Designing a minibinder for a Clostridium CD-NTase-associated protein 15 domain-containing protein

The target is a CD-NTase-associated protein 15 domain-containing protein from Clostridium: MNSKAQSRIVSLSYLISVIGSFGLNYLKVNNIDFYGLVSAVKVSSILTIWWLFYFKVGWKIPVLNKVLYRINLRGTWYGKYRSISPESQVPYTGNIVLRINQDFLNLSIISYTRNYKNYSYSEELRYEEKSNTHGLVYVYSQKENNPLDLNERNGTSDLKVIKYEDTYKLEGEFWTILGSKGKLEVVKVSSKIVDSYKDGQNLYSRSKYTI

The starting binder is: MEVEYLKASLKYIKKNKKIKLPVKILIQEDGLSEKDVEEAKKIIKEIGIKNATVKLEKIDGLNDIIIYIN

Backbone model:
């Protein structure tokens, strides 16, 4: 979650607590005898209910996301990559599935290709106020089933969120510690979460999108 | 098949004298077939690369195209 979204959710929570405090005073009508402790307990109950609502459901609501500068990327994304390794000079092209799992505090990305899985361990949703655009940056490590491949393929993806028909695209660049670099383009094909390349490929084949 | 990327890669390999041969190009896209192999052969001929082999390999029910440039 980017720093501007964090600032806005904190501000909204403060505003809700103020409104809640005013509402409690109105219900008590003309009684100034209330202790600060009692008011603080009742306000924190309102805050607890608000946070429970937001953590479970509210962060998915488009209106709240607009107010809070938070975009919902949760789901399965399918597309293509193009890369080259400077050392081996082997050009690669292929298809890729991104599995993005997201809640209010957390963002987790697994990417699947035919041969590799990449797991994110640091992620940031960005909002660029000047251009009113969202971006996604994540750092990942590659898990490989080939025991003969002793190379570590940690890398970074720097992607922009682009509106595309009635869904979104992620487009941008990636680079790895071994010097591989390339371009990535994926479209969100489903809000469902998948656990494999084949399942993501199947969701894409049933979708109306072409990439 | 990403035809424009393949063309760009082949032109770069032909132009850049610093590239040590042999080199291979790996295409792991969904839906590859013998049509894509023939198209790759046509592109290689158009660009003028003389010593190239195009193979279609089937791994776990999925097709890969590998281009060897010697």
């Amino acid at each position: 979650m980017n720093s501007k979204a964090q600032s806005r959710i904190v501000s909204l929570s403060y505003l809700i607590s103020v409104i809640g405090s005013f509402g409690l005073n109105y219900l008590k009508v003309n009684n100034i005898d209330f202790y600060g402790l009692v008011s603080a307990v009742k306000v924190s109950s309102i805050l607890t209910i608000w946070w429970l609502f937001y953590f479970k459901v509210g962060w998915k609501i488009p209106v709240l996301n607009k107010v809070l500068y938070r975009i919902n990327l949760r789901g399965t994304w399918y597309g293509k990559y193009r890369s080259i390794s400077p050392e081996s000079q082997v050009p690669y092209t292929g298809n890729i599935v991104l599995r993005i799992n997201q809640d209010f505090l957390n963002l987790s990305i697994i990417s699947y290709t035919r041969n590799y899985k990449n797991y994110s361990y640091s992620e940031e949703l960005r909002y660029e106020e000047k251009s009113n655009t969202h971006g996604l940056v994540y750092v990942y490590s590659q898990k490989e089933n080939n025991p003969l491949d002793l190379n570590e393929r940690n890398g970074t993806s720097d992607l922009k969120v682009i509106k595309y028909e009635d869904t979104y695209k992620l487009e941008g660049e990636f680079w790895t510690i071994l010097g591989s670099k390339g371009k990535l383009e994926v479209v969100k094909v489903s809000s469902k979460i998948v656990d494999s390349y084949k399942d993501g490929q199947n969701l894409y084949s049933r979708s109306k999108y072409t990439i | 098949m990403e035809v424009e990327y393949l063309k760009a890669s082949l032109k770069y390999i032909k132009k850049n004298k610093k590239i040590k041969l042999p080199v291979k190009i790996l295409i792991q896209e969904d839906g590859l077939s013998e049509k894509d192999v023939e198209e790759a052969k046509k592109i290689i001929k158009e660009i003028g690369i003389k010593n190239a082999t195009v193979k279609l390999e089937k791994i776990d029910g999925l097709n890969d195209i590998i281009i060897y440039i010697n």

All structures and effects here come from computer predictions of the interface, and nothing is measured in a laboratory.

What happens when the binder has valine in place of Leu26, in its first strand, and glutamate in place of Asn63, in its third?

Result: The pair is predicted to be harmless but no real gain, so the start remains the working design. Val26 adds a backbone hydrogen bond to target Pro91 and packing against Tyr92. Glu63 keeps the bond to target Arg114, which uses the binder's backbone.

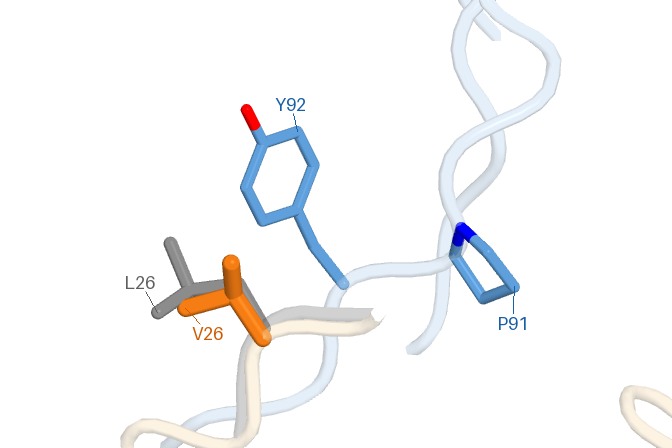
Valine (orange) in place of Leu26 (gray), with target Pro91 and Tyr92 in blue. The close-ups each come from a single predicted structure, whose polar contacts are dashed; the text goes by what most predictions agree on, which may be fewer bonds.

How does a mutant fare with phenylalanine in place of Tyr5 and arginine in place of Tyr12, both in the first helix, plus serine in place of Ile59?

Result: The modelled interface improves, and this becomes the working design. Phe5 loses tyrosine's hydrogen bond to target Ser83, but its ring still rests against Arg82, Pro91 and Thr93. Arg12 newly grazes target Ile84 and Pro91, while position 59 still has no steady contact. No single edit can take the credit.

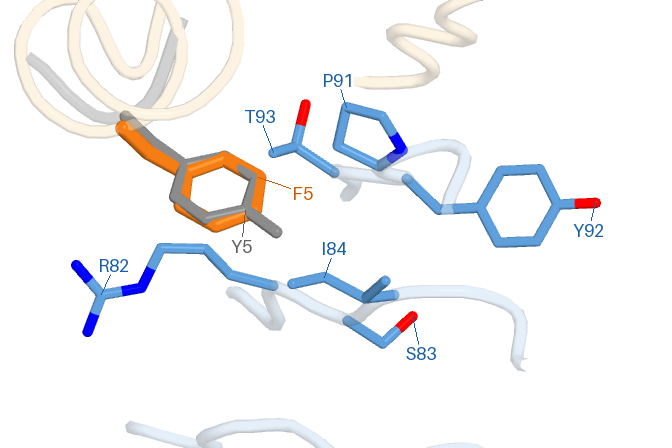
Phenylalanine in place of Tyr5, with target Arg82, Ser83, Pro91 and Thr93.

What about tryptophan in place of both Asp30, a loop residue, and Asn63?

Result: Computed binding goes down, and both edits are dropped. Asp30 forms a salt bridge with target Arg114 and hydrogen bonds with Tyr78, Tyr197 and Gln201. The bulky, uncharged Trp30 loses all of these, the likelier cause since Trp63 keeps its backbone bond.

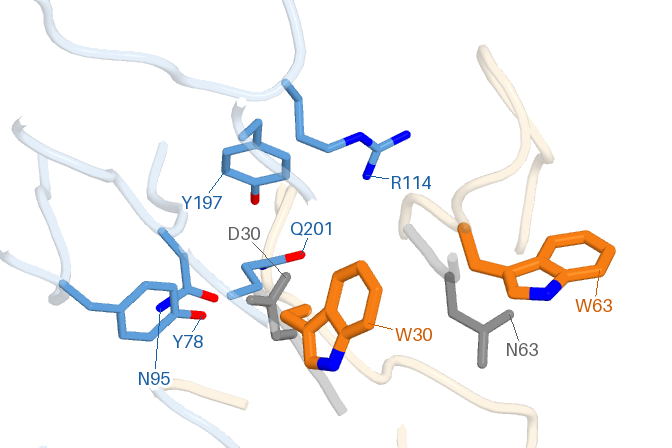
Tryptophan in place of Asp30 and Asn63, with target Tyr78, Arg114, Tyr197 and Gln201.

What follows from aspartate in place of Ser9, alanine in place of Ile27 and leucine in place of Asp30?

Result: This mutant is predicted to bind much more weakly. It cannot be placed reliably on the target, so its contacts are unknown. Leucine lacks the carboxylate behind Asp30's polar bonds, though the other edits may also matter.

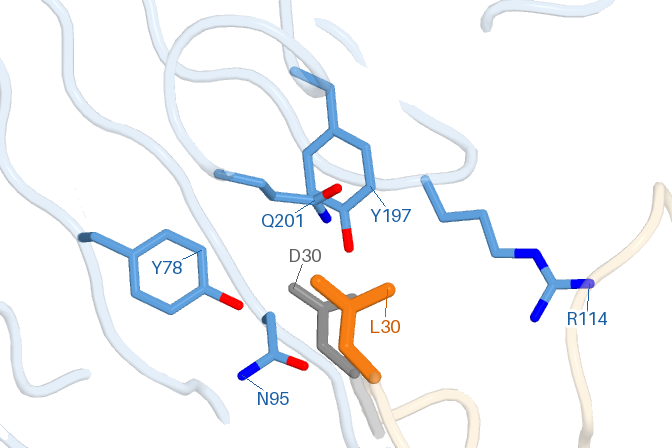
Leucine in place of Asp30, with target Tyr78, Arg114, Tyr197 and Gln201.

How does the interface respond to lysine in place of Gln28, in the first strand, and threonine in place of Asp30?

Result: The modelled interface deteriorates sharply. Thr30 still hydrogen-bonds to target Tyr197 and Gln201 but loses Tyr78 and the Arg114 salt bridge. Lys28 gives up glutamine's bond to target Asn115 and its packing against Arg114. Removing a negative charge while adding a positive one probably suits that arginine poorly.

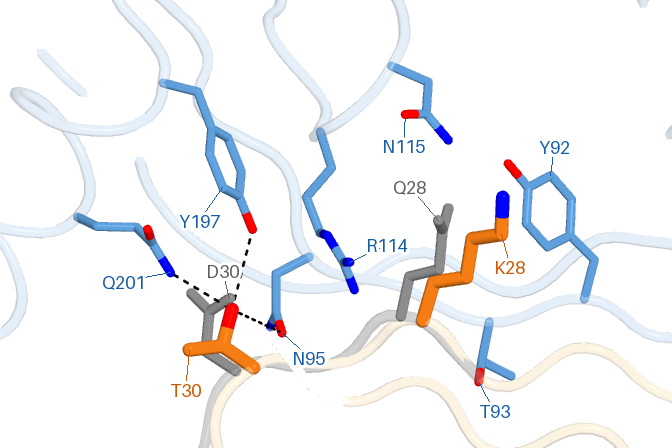
Threonine in place of Asp30 and lysine in place of Gln28, with target Arg114, Asn115 and Tyr197.

What if the binder carries proline in place of Phe5 and lysine in place of Asp30?

Result: The edits are predicted to be severely damaging, and no trustworthy arrangement of the complex emerges. Proline removes the aromatic ring and may disturb the helix, while lysine reverses the charge facing target Arg114.

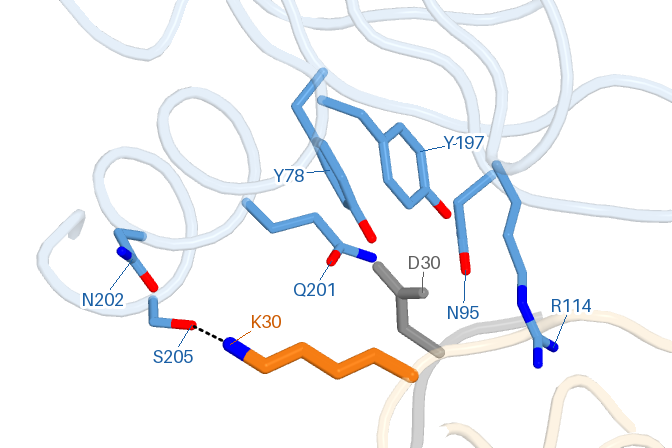
Lysine in place of Asp30, with target Tyr78, Arg114, Tyr197 and Gln201.

What is the effect of asparagine in place of Val23, leucine in place of Ile25 and serine in place of Glu29?

Result: Computed binding goes down steeply, leaving the binder's position uncertain. In the working design, Ile25 lies against target Pro91 and Glu29 hydrogen-bonds to target Thr93. Valine and isoleucine favor strands, so replacing them may unsettle the first strand.

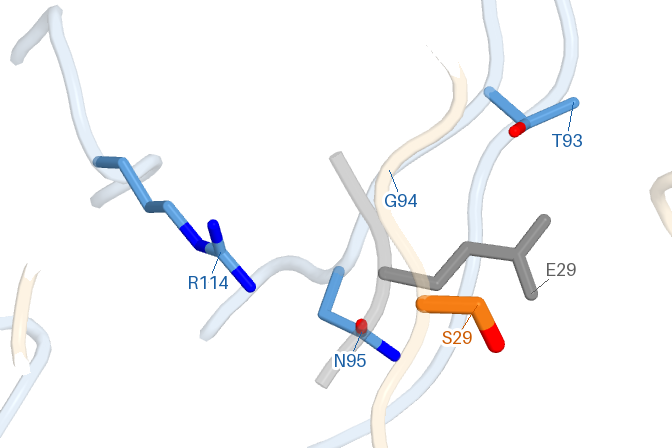
Serine in place of Glu29, with target Thr93, Gly94 and Arg114.

How do histidine in place of Ile27 and aspartate in place of Gln28 perform together?

Result: The mutant is predicted to bind more weakly. Asp28 gains a salt bridge to target Arg114 but loses the backbone bond to it and the hydrogen bond to Asn115. His27 presses against target Thr93, while binder Glu29 loses its bond there. The added charge pair apparently does not compensate.

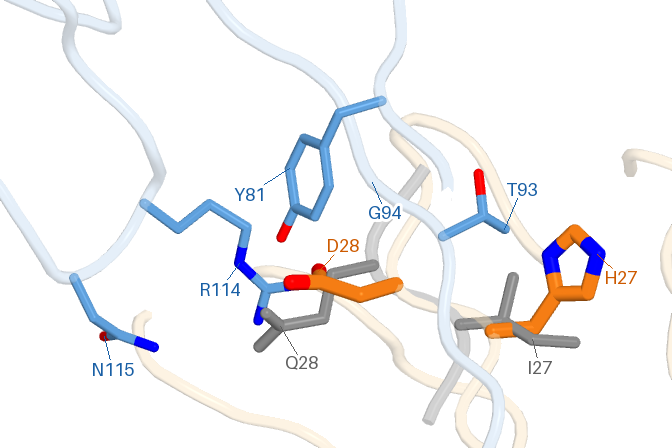
Aspartate in place of Gln28 and histidine in place of Ile27, with target Thr93, Arg114 and Asn115.

What does aspartate in place of Glu29, in the loop, do alone?

Result: It is predicted to be tolerated, with no clear gain, so Glu29 stays. The shorter side chain lets go of target Thr93 and Gly94, while the backbone bond to Arg114 survives. The lost contacts may be dispensable, or offset by new ones such as binder Gln28's hydrogen bond to target Tyr81.

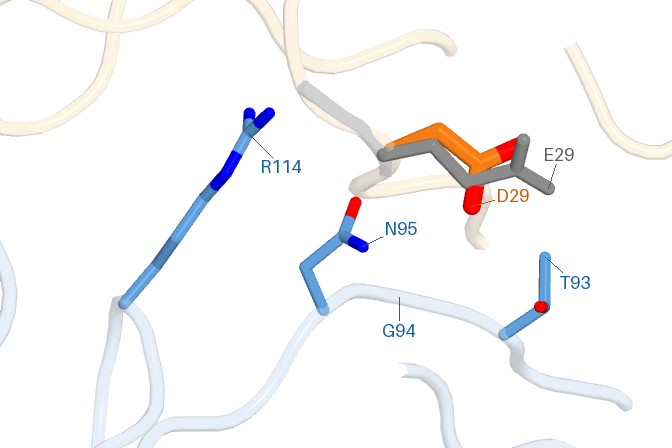
Aspartate in place of Glu29, with target Thr93, Gly94 and Arg114.

And isoleucine in place of Leu62, in the third strand?

Result: The edit is predicted to be harmful. Both side chains lie against target Arg114, but binder Gln28 stops doing so in the mutant. Branching closer to the backbone may alter the fit around this arginine.

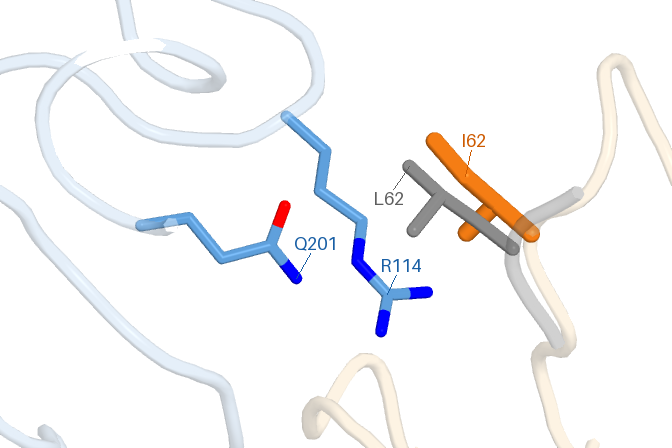
Isoleucine in place of Leu62, with target Arg114 and Gln201.

What comes of threonine in place of Ser9, tyrosine in place of Ile27 and lysine in place of Asp30?

Result: The modelled interface deteriorates greatly. Lys30 reaches target Ser205 but forfeits aspartate's salt bridge and side-chain hydrogen bonds, and binder Gln28 and Glu29 lose their backbone bonds to target Arg114. Charge repulsion plausibly outweighs the closer packing of Thr9 and Tyr27 against target Pro91 and Thr93, respectively.

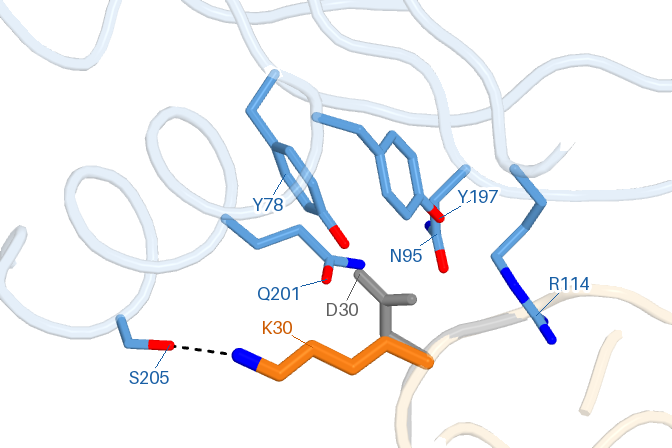
Lysine in place of Asp30, with target Arg114, Gln201 and Ser205.

What changes with only glycine in place of Ile27?

Result: Predicted binding is far weaker, with no dependable placement on the target. Ile27 only brushes target Thr93, so its contacts do not explain the drop. It may instead brace the strand that pairs with the target, a job flexible glycine would do poorly.

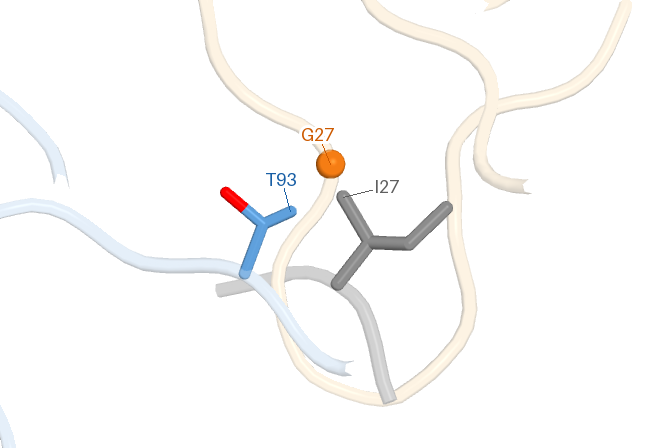
Glycine in place of Ile27, with target Thr93.

How does the design fare with glutamate in place of Lys11, in the first helix?

Result: Computed binding goes up, and Glu11 joins the working design. Neither residue contacts the target steadily, so the effect appears indirect. Elsewhere, binder Phe5 and Ile27 gain packing against target Tyr92 and Thr93, while binder Glu2 and Glu29 lose some. These shifts do not clearly explain the gain.

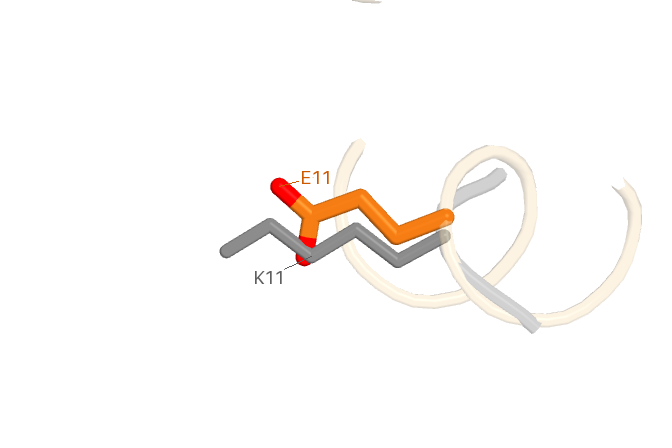
Glutamate in place of Lys11, with no target residue near enough to draw.

What about threonine in place of Ser9 together with tyrosine in place of Leu62?

Result: The mutant is predicted to bind more tightly and becomes the working design. Tyr62 keeps leucine's packing against target Arg114 and also reaches Tyr197, while Thr9 meets target Pro91 as serine does. Binder Lys18 and Ile19 also settle against target Glu87. The larger ring is a plausible contributor, but neither edit is tested alone.

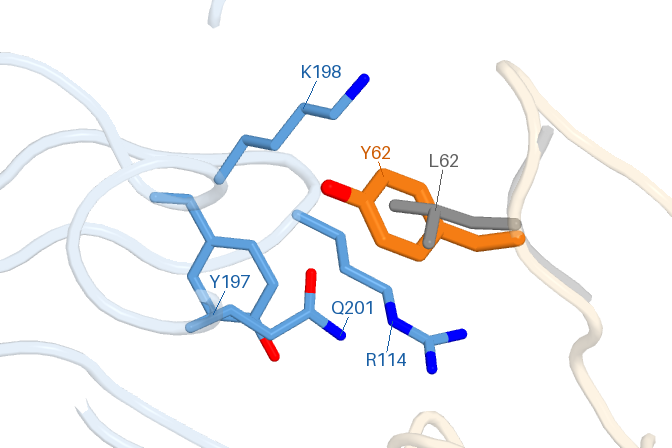
Tyrosine in place of Leu62, with target Arg114 and Tyr197.

What happens with isoleucine in place of Phe5, glutamate in place of Asn16 and leucine in place of Ile27?

Result: The combination is predicted to be very damaging. Ile5 retains target Arg82 but loses Pro91, Tyr92 and Thr93, suggesting that this surface needs a broad ring. Glu16 has no steady contact, and binder Arg12 and Lys18 lose their hold on target Pro86 and Glu87, perhaps because the glutamates repel. Leu27 still touches target Thr93.

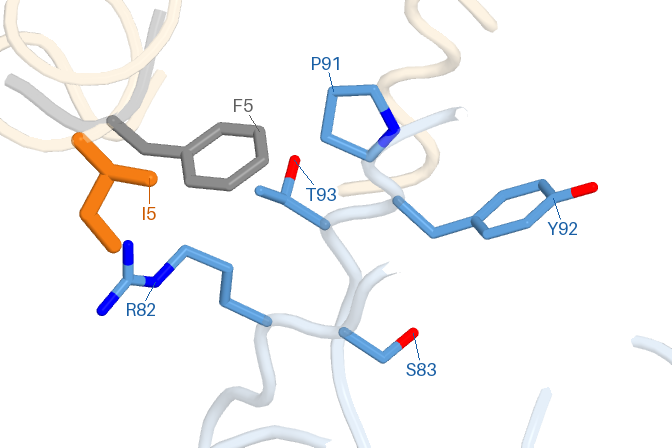
Isoleucine in place of Phe5, with target Arg82, Pro91, Tyr92 and Thr93.

What do serine in place of Glu2, near the binder's amino terminus, and phenylalanine in place of Tyr62 bring?

Result: Computed binding goes down, and neither edit is kept. Short, neutral Ser2 loses the salt bridge to target Lys80, whereas Phe62 still lies against target Arg114 and Tyr197. The lost charge pair is the likelier cause, although tyrosine's hydroxyl may count too.

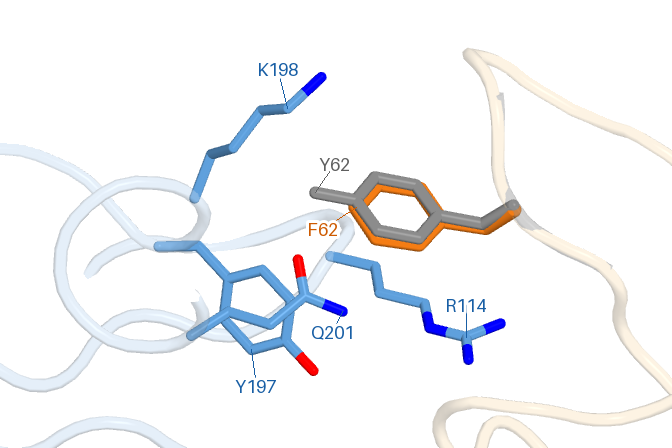
Phenylalanine in place of Tyr62, with target Arg114 and Tyr197.

The best design overall, predicted to bind far more tightly than the start, carries Phe5, Thr9, Glu11, Arg12, Ser59 and Tyr62: MEVEFLKATLERIKKNKKIKLPVKILIQEDGLSEKDVEEAKKIIKEIGIKNATVKLEKSDGYNDIIIYIN

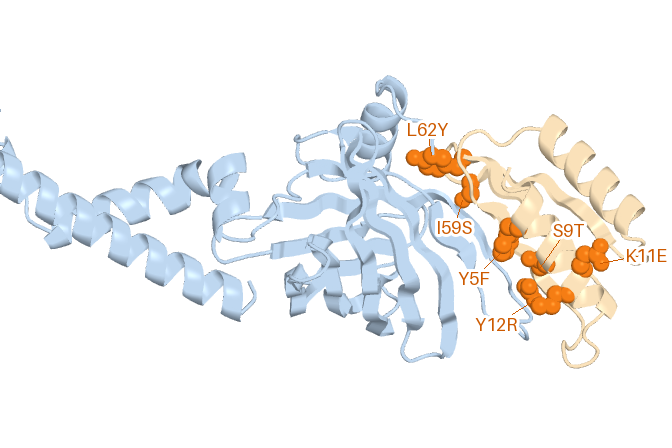
The final complex, with the target pale blue, the binder pale orange and the side chains that differ from the start as orange spheres.

The predictions favor a binder whose strand residues 24, 26 and 28 pair backbone to backbone with target Gln89, Pro91 and Thr93, with isoleucine kept at 27. They favor aspartate at binder position 30, facing target Arg114, Tyr78, Tyr197 and Gln201. Every mutant replacing it fares worse, though each carries other edits too. Around target Arg114, the best model also has binder Gln28, an acidic Asp64 and an aromatic Tyr62 that extends to target Tyr197.

Elsewhere on the binder, the predictions favor an aromatic ring at 5 over target Arg82 and Pro91, glutamate at 11 and probably an acid at 2 for target Lys80. They argue against positive charge at binder positions 28 and 30, isoleucine at 62, losing the ring at 5 and edits likely to loosen the pairing strand, such as glycine at 27.